# Mutating a nanobody against NinB

The target is recombination protein NinB from Betaproteobacteria, possibly a single domain of it.

Target sequence: MTAVTQTLFREFVIRTPDTAKGLVAYLKQHVGPAVQRGRPLRVIVTEEETRRTNEQNRFFHGPVLDAIAEQAWWGGKQYPKEFWKEYFRRRYLLKDEYQTPDGEIVQTYWSTADLSSGRFSAFLNQVQAEAASEWGVEFQ

Starting nanobody, numbered sequentially along the chain: QVQLQESGGGLVQAGGSLRLSCVASGRSVSDAIMVWFRQAPGKERKFVAAILDEIIDYAESVKGRFTISRDNAKNTVHLQMNSLKPEDTAVYYCHSYNPHLRRSYWGKGTQVTVSS

All structures and outcomes here are computational predictions, and no effect on binding has been measured by experiment.

## D31E/I55G

The binder's D31, in CDR1, lies against target R90 and Y109, hydrogen bonding to Y109 and, through its backbone, to R90. Its I55, in CDR2, rests on the target's helical E82, F83 and E86.

The candidate ranks far worse than the starting design and cannot be placed reliably on the target. Glycine strips away a hydrophobic side chain, a plausible cost, but the longer acid at 31 could also contribute.

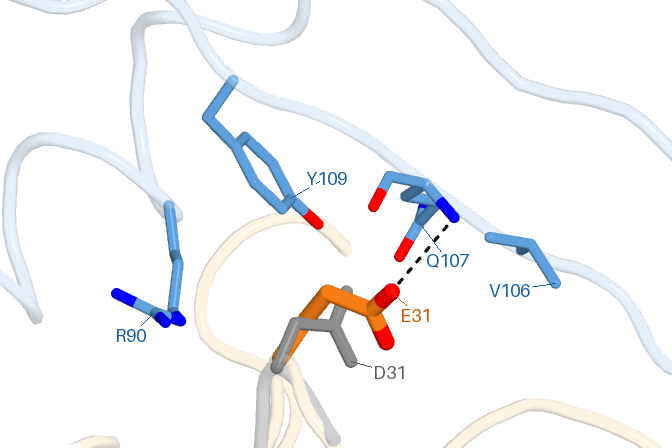
D31E beside target R90, V106, Q107 and Y109, with the old side chain gray, the new one orange and target residues blue. Only one of the repeated predictions is pictured each time, with dashes for its possible hydrogen bonds; the text follows the consensus of the predictions, so the two can differ.

## N98D/P99L

In CDR3, N98 hydrogen bonds to target Q107, while P99 nestles against Y87, R90 and R91.

Predicted binding is much weaker. D98 makes no lasting contact, although L99 stays near the same target residues. CDR1 also loses its hold on target I105 and its backbone bond to R90. Losing the amide's hydrogen bond or proline's rigidity may unsettle the loop.

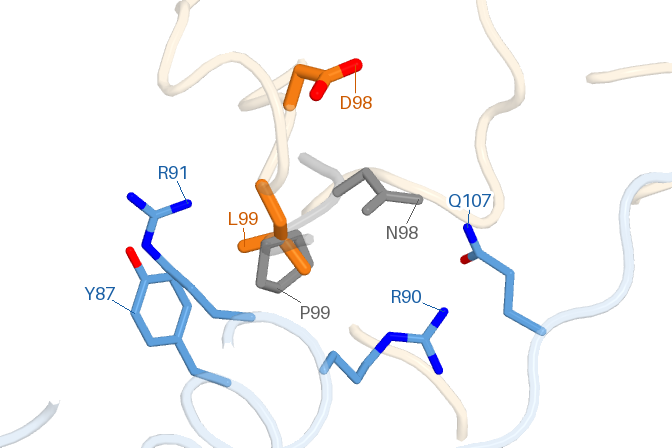
N98D/P99L with target Y87, R90, R91 and Q107.

## D31R/I55S

This candidate reverses the charge of D31, next to target R90 and Y109, and puts a small polar residue in place of I55, which covers E82, F83 and E86.

It comes out far behind in the prediction. R31 loses the Y109 hydrogen bond and brings positive charge near target R89 and R90, while S55 only grazes P80 and F83. Repulsion and lost packing are both likely penalties.

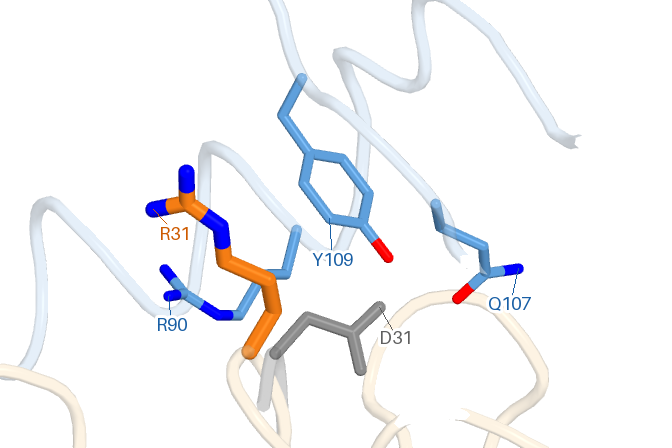
D31R with target R90, Q107 and Y109.

## L52I

L52 in CDR2 sits against F83, E86 and R90 on the target helix.

The ranking is essentially unchanged, and the starting design remains the running best. I52 touches the same residues, suggesting that this site accepts either branching pattern in a hydrophobic side chain of this size.

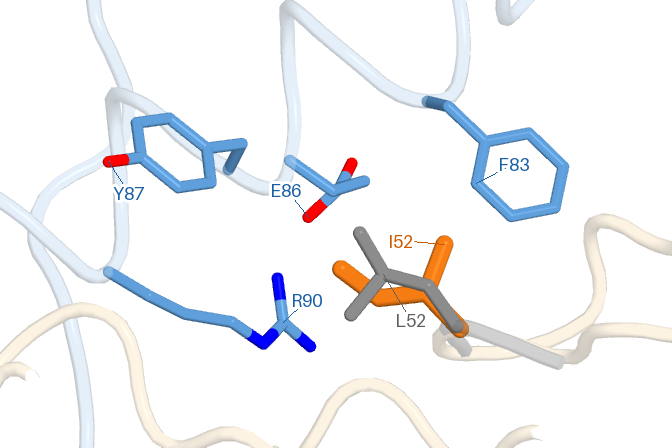
L52I with target F83, E86, Y87 and R90.

## H100R

H100 in CDR3 leans on L94, in a target loop.

This mutation is predicted to strengthen binding, and the candidate becomes the running best. R100 still meets L94, while binder R27 and S28 let go of target I105 and D31 loses its backbone bond to R90. The contacts do not explain the gain, though they suggest that the I105 contacts are dispensable.

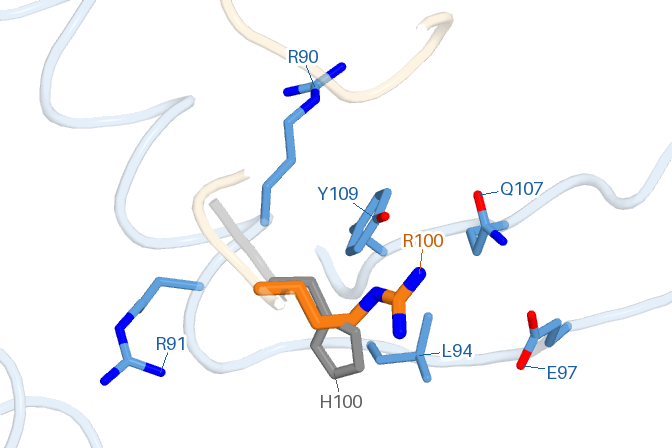
H100R with target R90, R91, L94, E97, Q107 and Y109.

## D57H/R103K

D57 in CDR2 forms a salt bridge with K77 in a target loop. R103 in CDR3 has no persistent partner on the target.

The pair ranks worse than the running best. H57 lies against K77, Y79 and P80 without the salt bridge, binder V35 reaches W74, and K103 stays out of contact. The lost charge pair or a poor fit of the ring could be responsible, and an indirect effect of K103 remains possible.

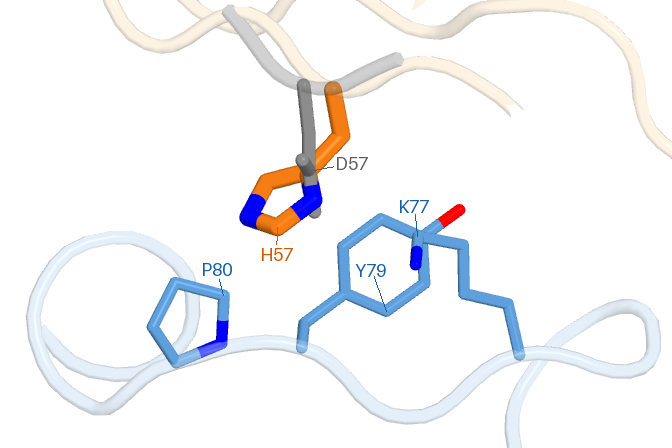
D57H with target K77, Y79 and P80.

## D31G/A50G

In the running best, D31 touches and hydrogen bonds to target Y109, and A50 in CDR2 just brushes Y79.

Together, the glycines are expected to hurt binding greatly. G31 only skims R90 and Y109, G50 loses touch with the target, and binder L52 slips off Y87. Glycine removes packing surface and adds backbone freedom, and either could loosen these loops.

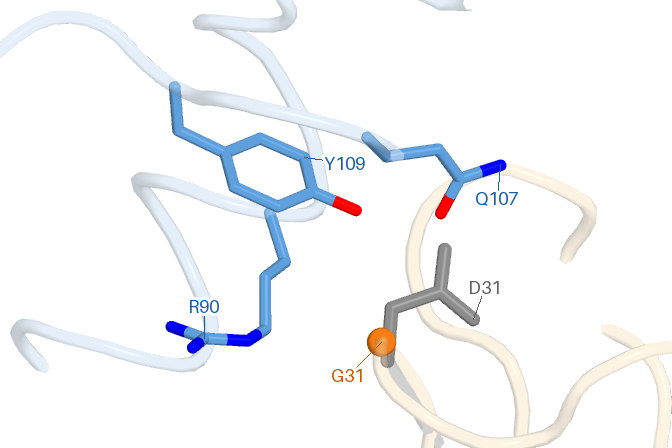
D31G with target R90, Q107 and Y109.

## D31Y/I33V

Both mutations fall in CDR1, where D31 bonds to target Y109 and I33 contacts the aromatic W74, F83 and Y87.

The candidate comes out ahead in the prediction, and both mutations are carried forward. Y31 spreads across R90 and the strand residues V106, Q107 and Y109, hydrogen bonding to the backbone of Q107. V33 keeps only F83, and framework F47 gains target Y79. Tyrosine's broad ring and polar tip seem suited to the strand surface, but its effect cannot be separated from the valine's.

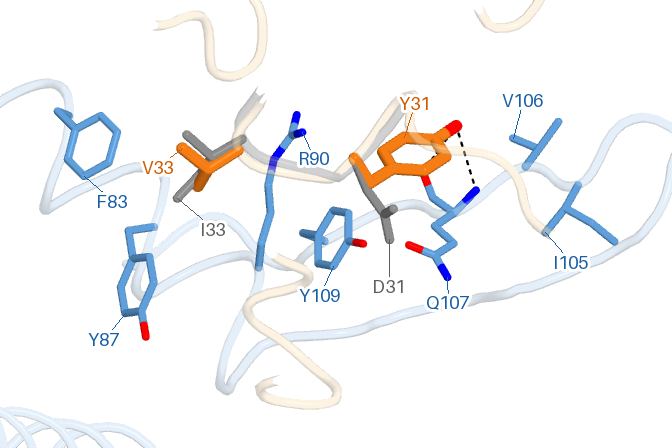
D31Y/I33V with target F83, Y87, R90, V106, Q107 and Y109.

## D53G

D53 in CDR2 touches both E86 and R90 of the target, forming a salt bridge with the arginine while sitting near the glutamate's like charge.

Predicted binding hardly moves, so D53 stays. G53 makes only glancing contact with R90. Attraction and repulsion may have roughly cancelled, a reminder that a salt bridge's value depends on its neighbors.

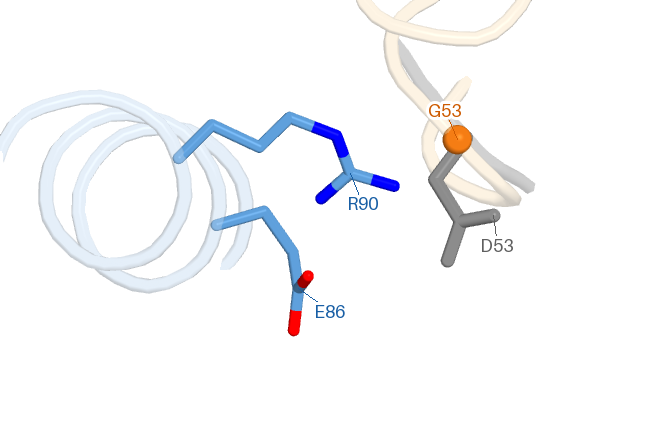
D53G with target E86 and R90.

## Y31V/R100V

Y31 spans target R90, V106, Q107 and Y109, and R100 rests against L94.

With valine at both positions, predicted binding is weaker. V31 retains only R90, and V100 scarcely reaches R90 and L94. Binder S30 gains a backbone hydrogen bond to R90, but this apparently cannot make up for the shorter reach of the valines.

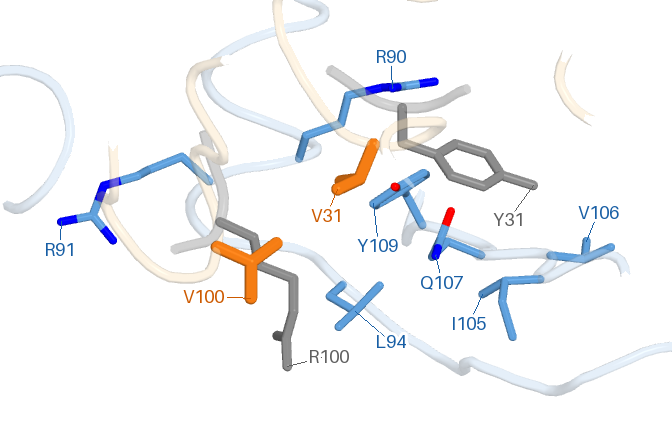
Y31V/R100V with target R90, L94, V106, Q107 and Y109.

## A50R/D53N

In CDR2, A50 now sits against target Y79, and D53 pairs with R90 beside E86.

The candidate ranks far worse, with no dependable binding arrangement. Since removing the acid at 53 was tolerated in D53G, suspicion falls on R50, which may be too bulky for the space beside Y79. Asparagine is not tested alone, however.

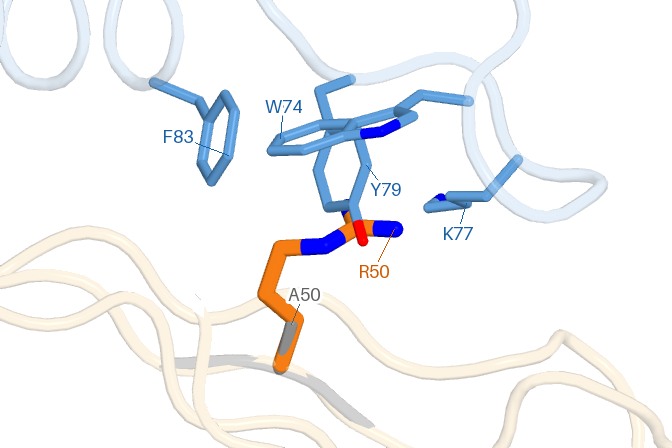
A50R overlaid on the earlier design's pose, with target W74, K77, Y79 and F83.

## S30R

S30 in CDR1 makes no consistent contact with the target.

The mutation leaves the ranking about where it was and is not kept. R30 makes only slight contact with target R90 and E104. A flexible side chain at the rim probably gains little just from being near an opposite charge.

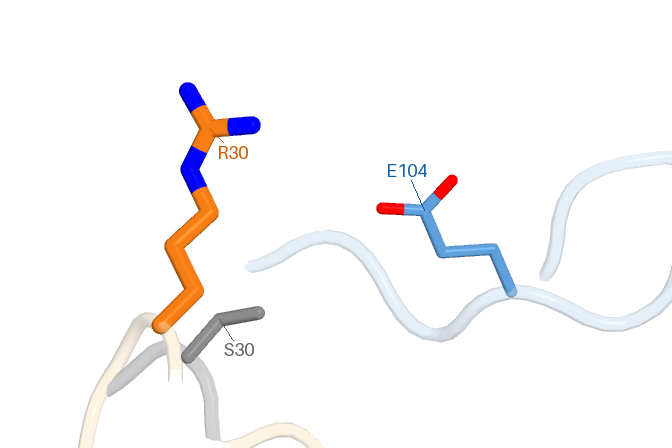
S30R with target E104.

## P99M/R100I

P99 lies against target Y87, R90 and R91, with a backbone hydrogen bond to R91. Its neighbor R100 contacts L94.

The prediction puts this candidate level with the running best, which stands. M99 preserves proline's contacts, I100 lightly touches R90, R91, L94 and Q107, and framework F37 meets target G75. Proline is evidently replaceable in this combination, although opposing effects of the mutations could be hidden.

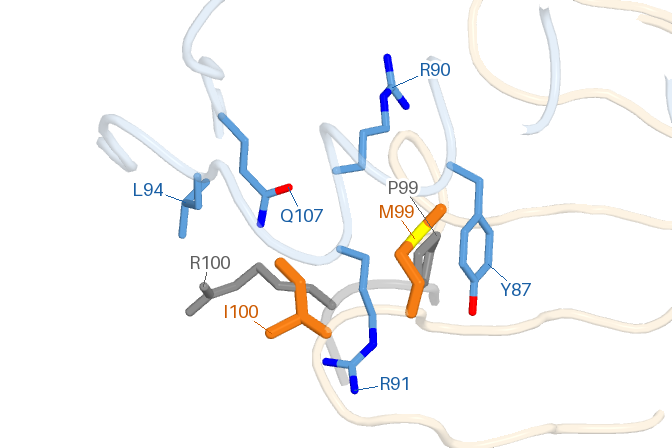
P99M/R100I with target Y87, R90, R91, L94 and Q107.

## V33I/L52R

V33, which touches target F83, reverts to isoleucine. L52, which occupies a patch formed by F83, E86, Y87 and R90, becomes arginine.

Predicted binding is far weaker, and the model settles on no convincing complex. Isoleucine at 33 fitted in earlier designs, so R52 is the likelier cause: it would push a long, charged side chain between aromatic rings and close to R90.

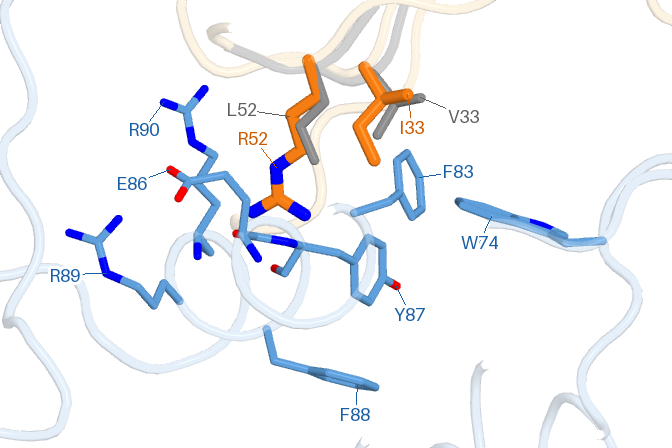
V33I/L52R superimposed on the earlier design's pose, with target W74, F83, E86, Y87 and R90.

## D57A/Y97H

D57 holds its salt bridge to target K77, and Y97 in CDR3 lies against W74 and Y87.

This candidate ranks better and takes over as the running best. H97 keeps both aromatic neighbors and adds a hydrogen bond to Y87, while A57 contacts Y79. Elsewhere, binder V33 reaches Y87, F37 meets G75, and the backbone of Y58 bonds to K77. The smaller side chains may let the surfaces settle closer, though neither can be credited alone. The salt bridge appears dispensable here, so its loss may not be the whole story behind D57H/R103K.

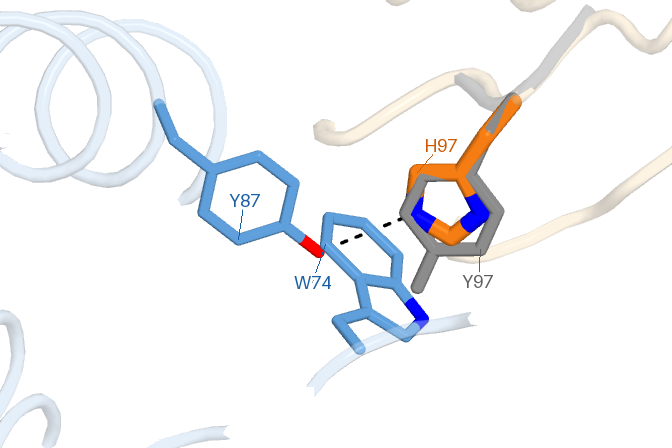
Y97H with target W74 and Y87.

## I55L/P99R

I55 covers target E82, F83 and E86, and P99 sits farther along that helical surface at Y87, R90 and R91.

These mutations are predicted to weaken binding severely, leaving no trustworthy placement to inspect. R99 would put positive charge beside R90 and R91, which seems the harsher change, although leucine's different shape at 55 may matter too.

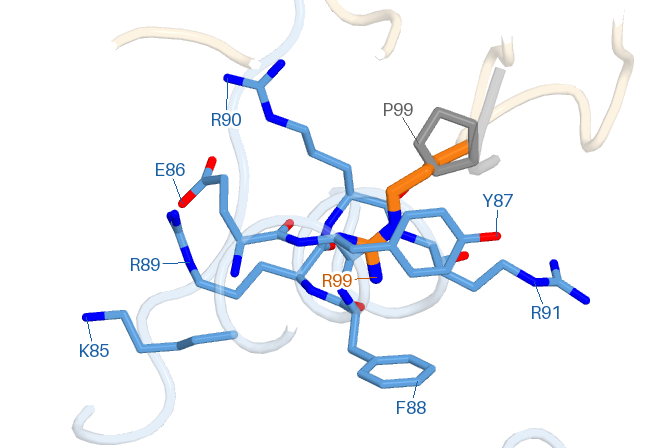
P99R laid onto the earlier design's pose, with target E86, Y87, R89, R90 and R91.

## H97D/R100Q

H97 touches target W74 and Y87 and hydrogen bonds to the latter. R100 contacts L94 and bonds through its backbone to R91.

The candidate falls behind in the prediction. D97 keeps W74 but loses Y87, while Q100 keeps L94 and hydrogen bonds to Q107 and the backbone of R90. Binder Y31 loses its backbone bond to R90, and R102 loses its salt bridge to E130 and its packing against E134. The new hydrogen bonds apparently do not repay these losses, and an acid may sit poorly among aromatic rings.

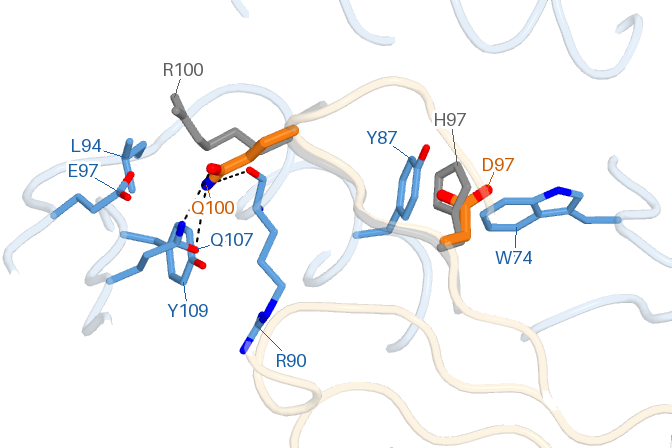
H97D/R100Q with target W74, Y87, R90, L94 and Q107.

## L52Y/R100W

L52 fits against target F83, E86, Y87 and R90, while R100 lies by R91 and L94.

The pair is expected to hurt binding badly, and no credible docked arrangement emerges. Either large ring could crowd the interface. Crowding at 52 would agree with the results for isoleucine and arginine there, but tryptophan's part is unresolved.

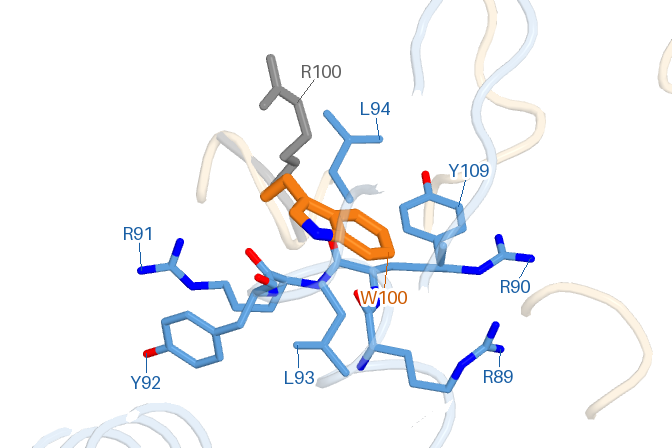
R100W overlaid on the earlier design's pose, with target R90, R91, Y92, L93, L94 and Y109.

## The final design

The overall best carries D31Y/I33V/D57A/Y97H/H100R. It ranks far better than the starting design, and its interface is modelled with confidence.

Final sequence: QVQLQESGGGLVQAGGSLRLSCVASGRSVSYAVMVWFRQAPGKERKFVAAILDEIIAYAESVKGRFTISRDNAKNTVHLQMNSLKPEDTAVYYCHSHNPRLRRSYWGKGTQVTVSS

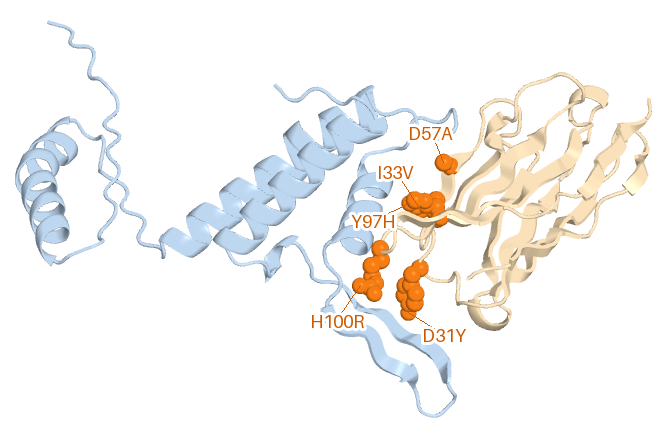
The whole final complex, with the target pale blue, the binder pale orange and side chains that differ from the start as orange spheres.

## What the predictions favor against NinB

The core of the site is the target's helical face from E82 to R91. The predictions favor covering it with modest hydrophobic side chains: valine at binder position 33, leucine or isoleucine at 52, isoleucine at 55, and proline, or possibly methionine, at 99. Histidine at 97 suits W74 and Y87, offering a ring that can also hydrogen bond.

Around that core, the favored design has tyrosine at binder position 31 across the V106 to Y109 strand, alanines at 50 and 57 beside Y79, and arginine at 100 against L94. Only that arginine's predicted benefit is shown in isolation. Binder R102 pairs with E130 and E134 but is never mutated, while the salt bridges from positions 53 and 57 appear optional.

The warnings all come from paired mutations and so are less certain. The predictions disfavor arginine at binder positions 31, 52 and 99, close to the target's own R90, as well as added bulk at 50 or 52, an acid at 97 or 98, and trimming 31 or 55 to a small residue.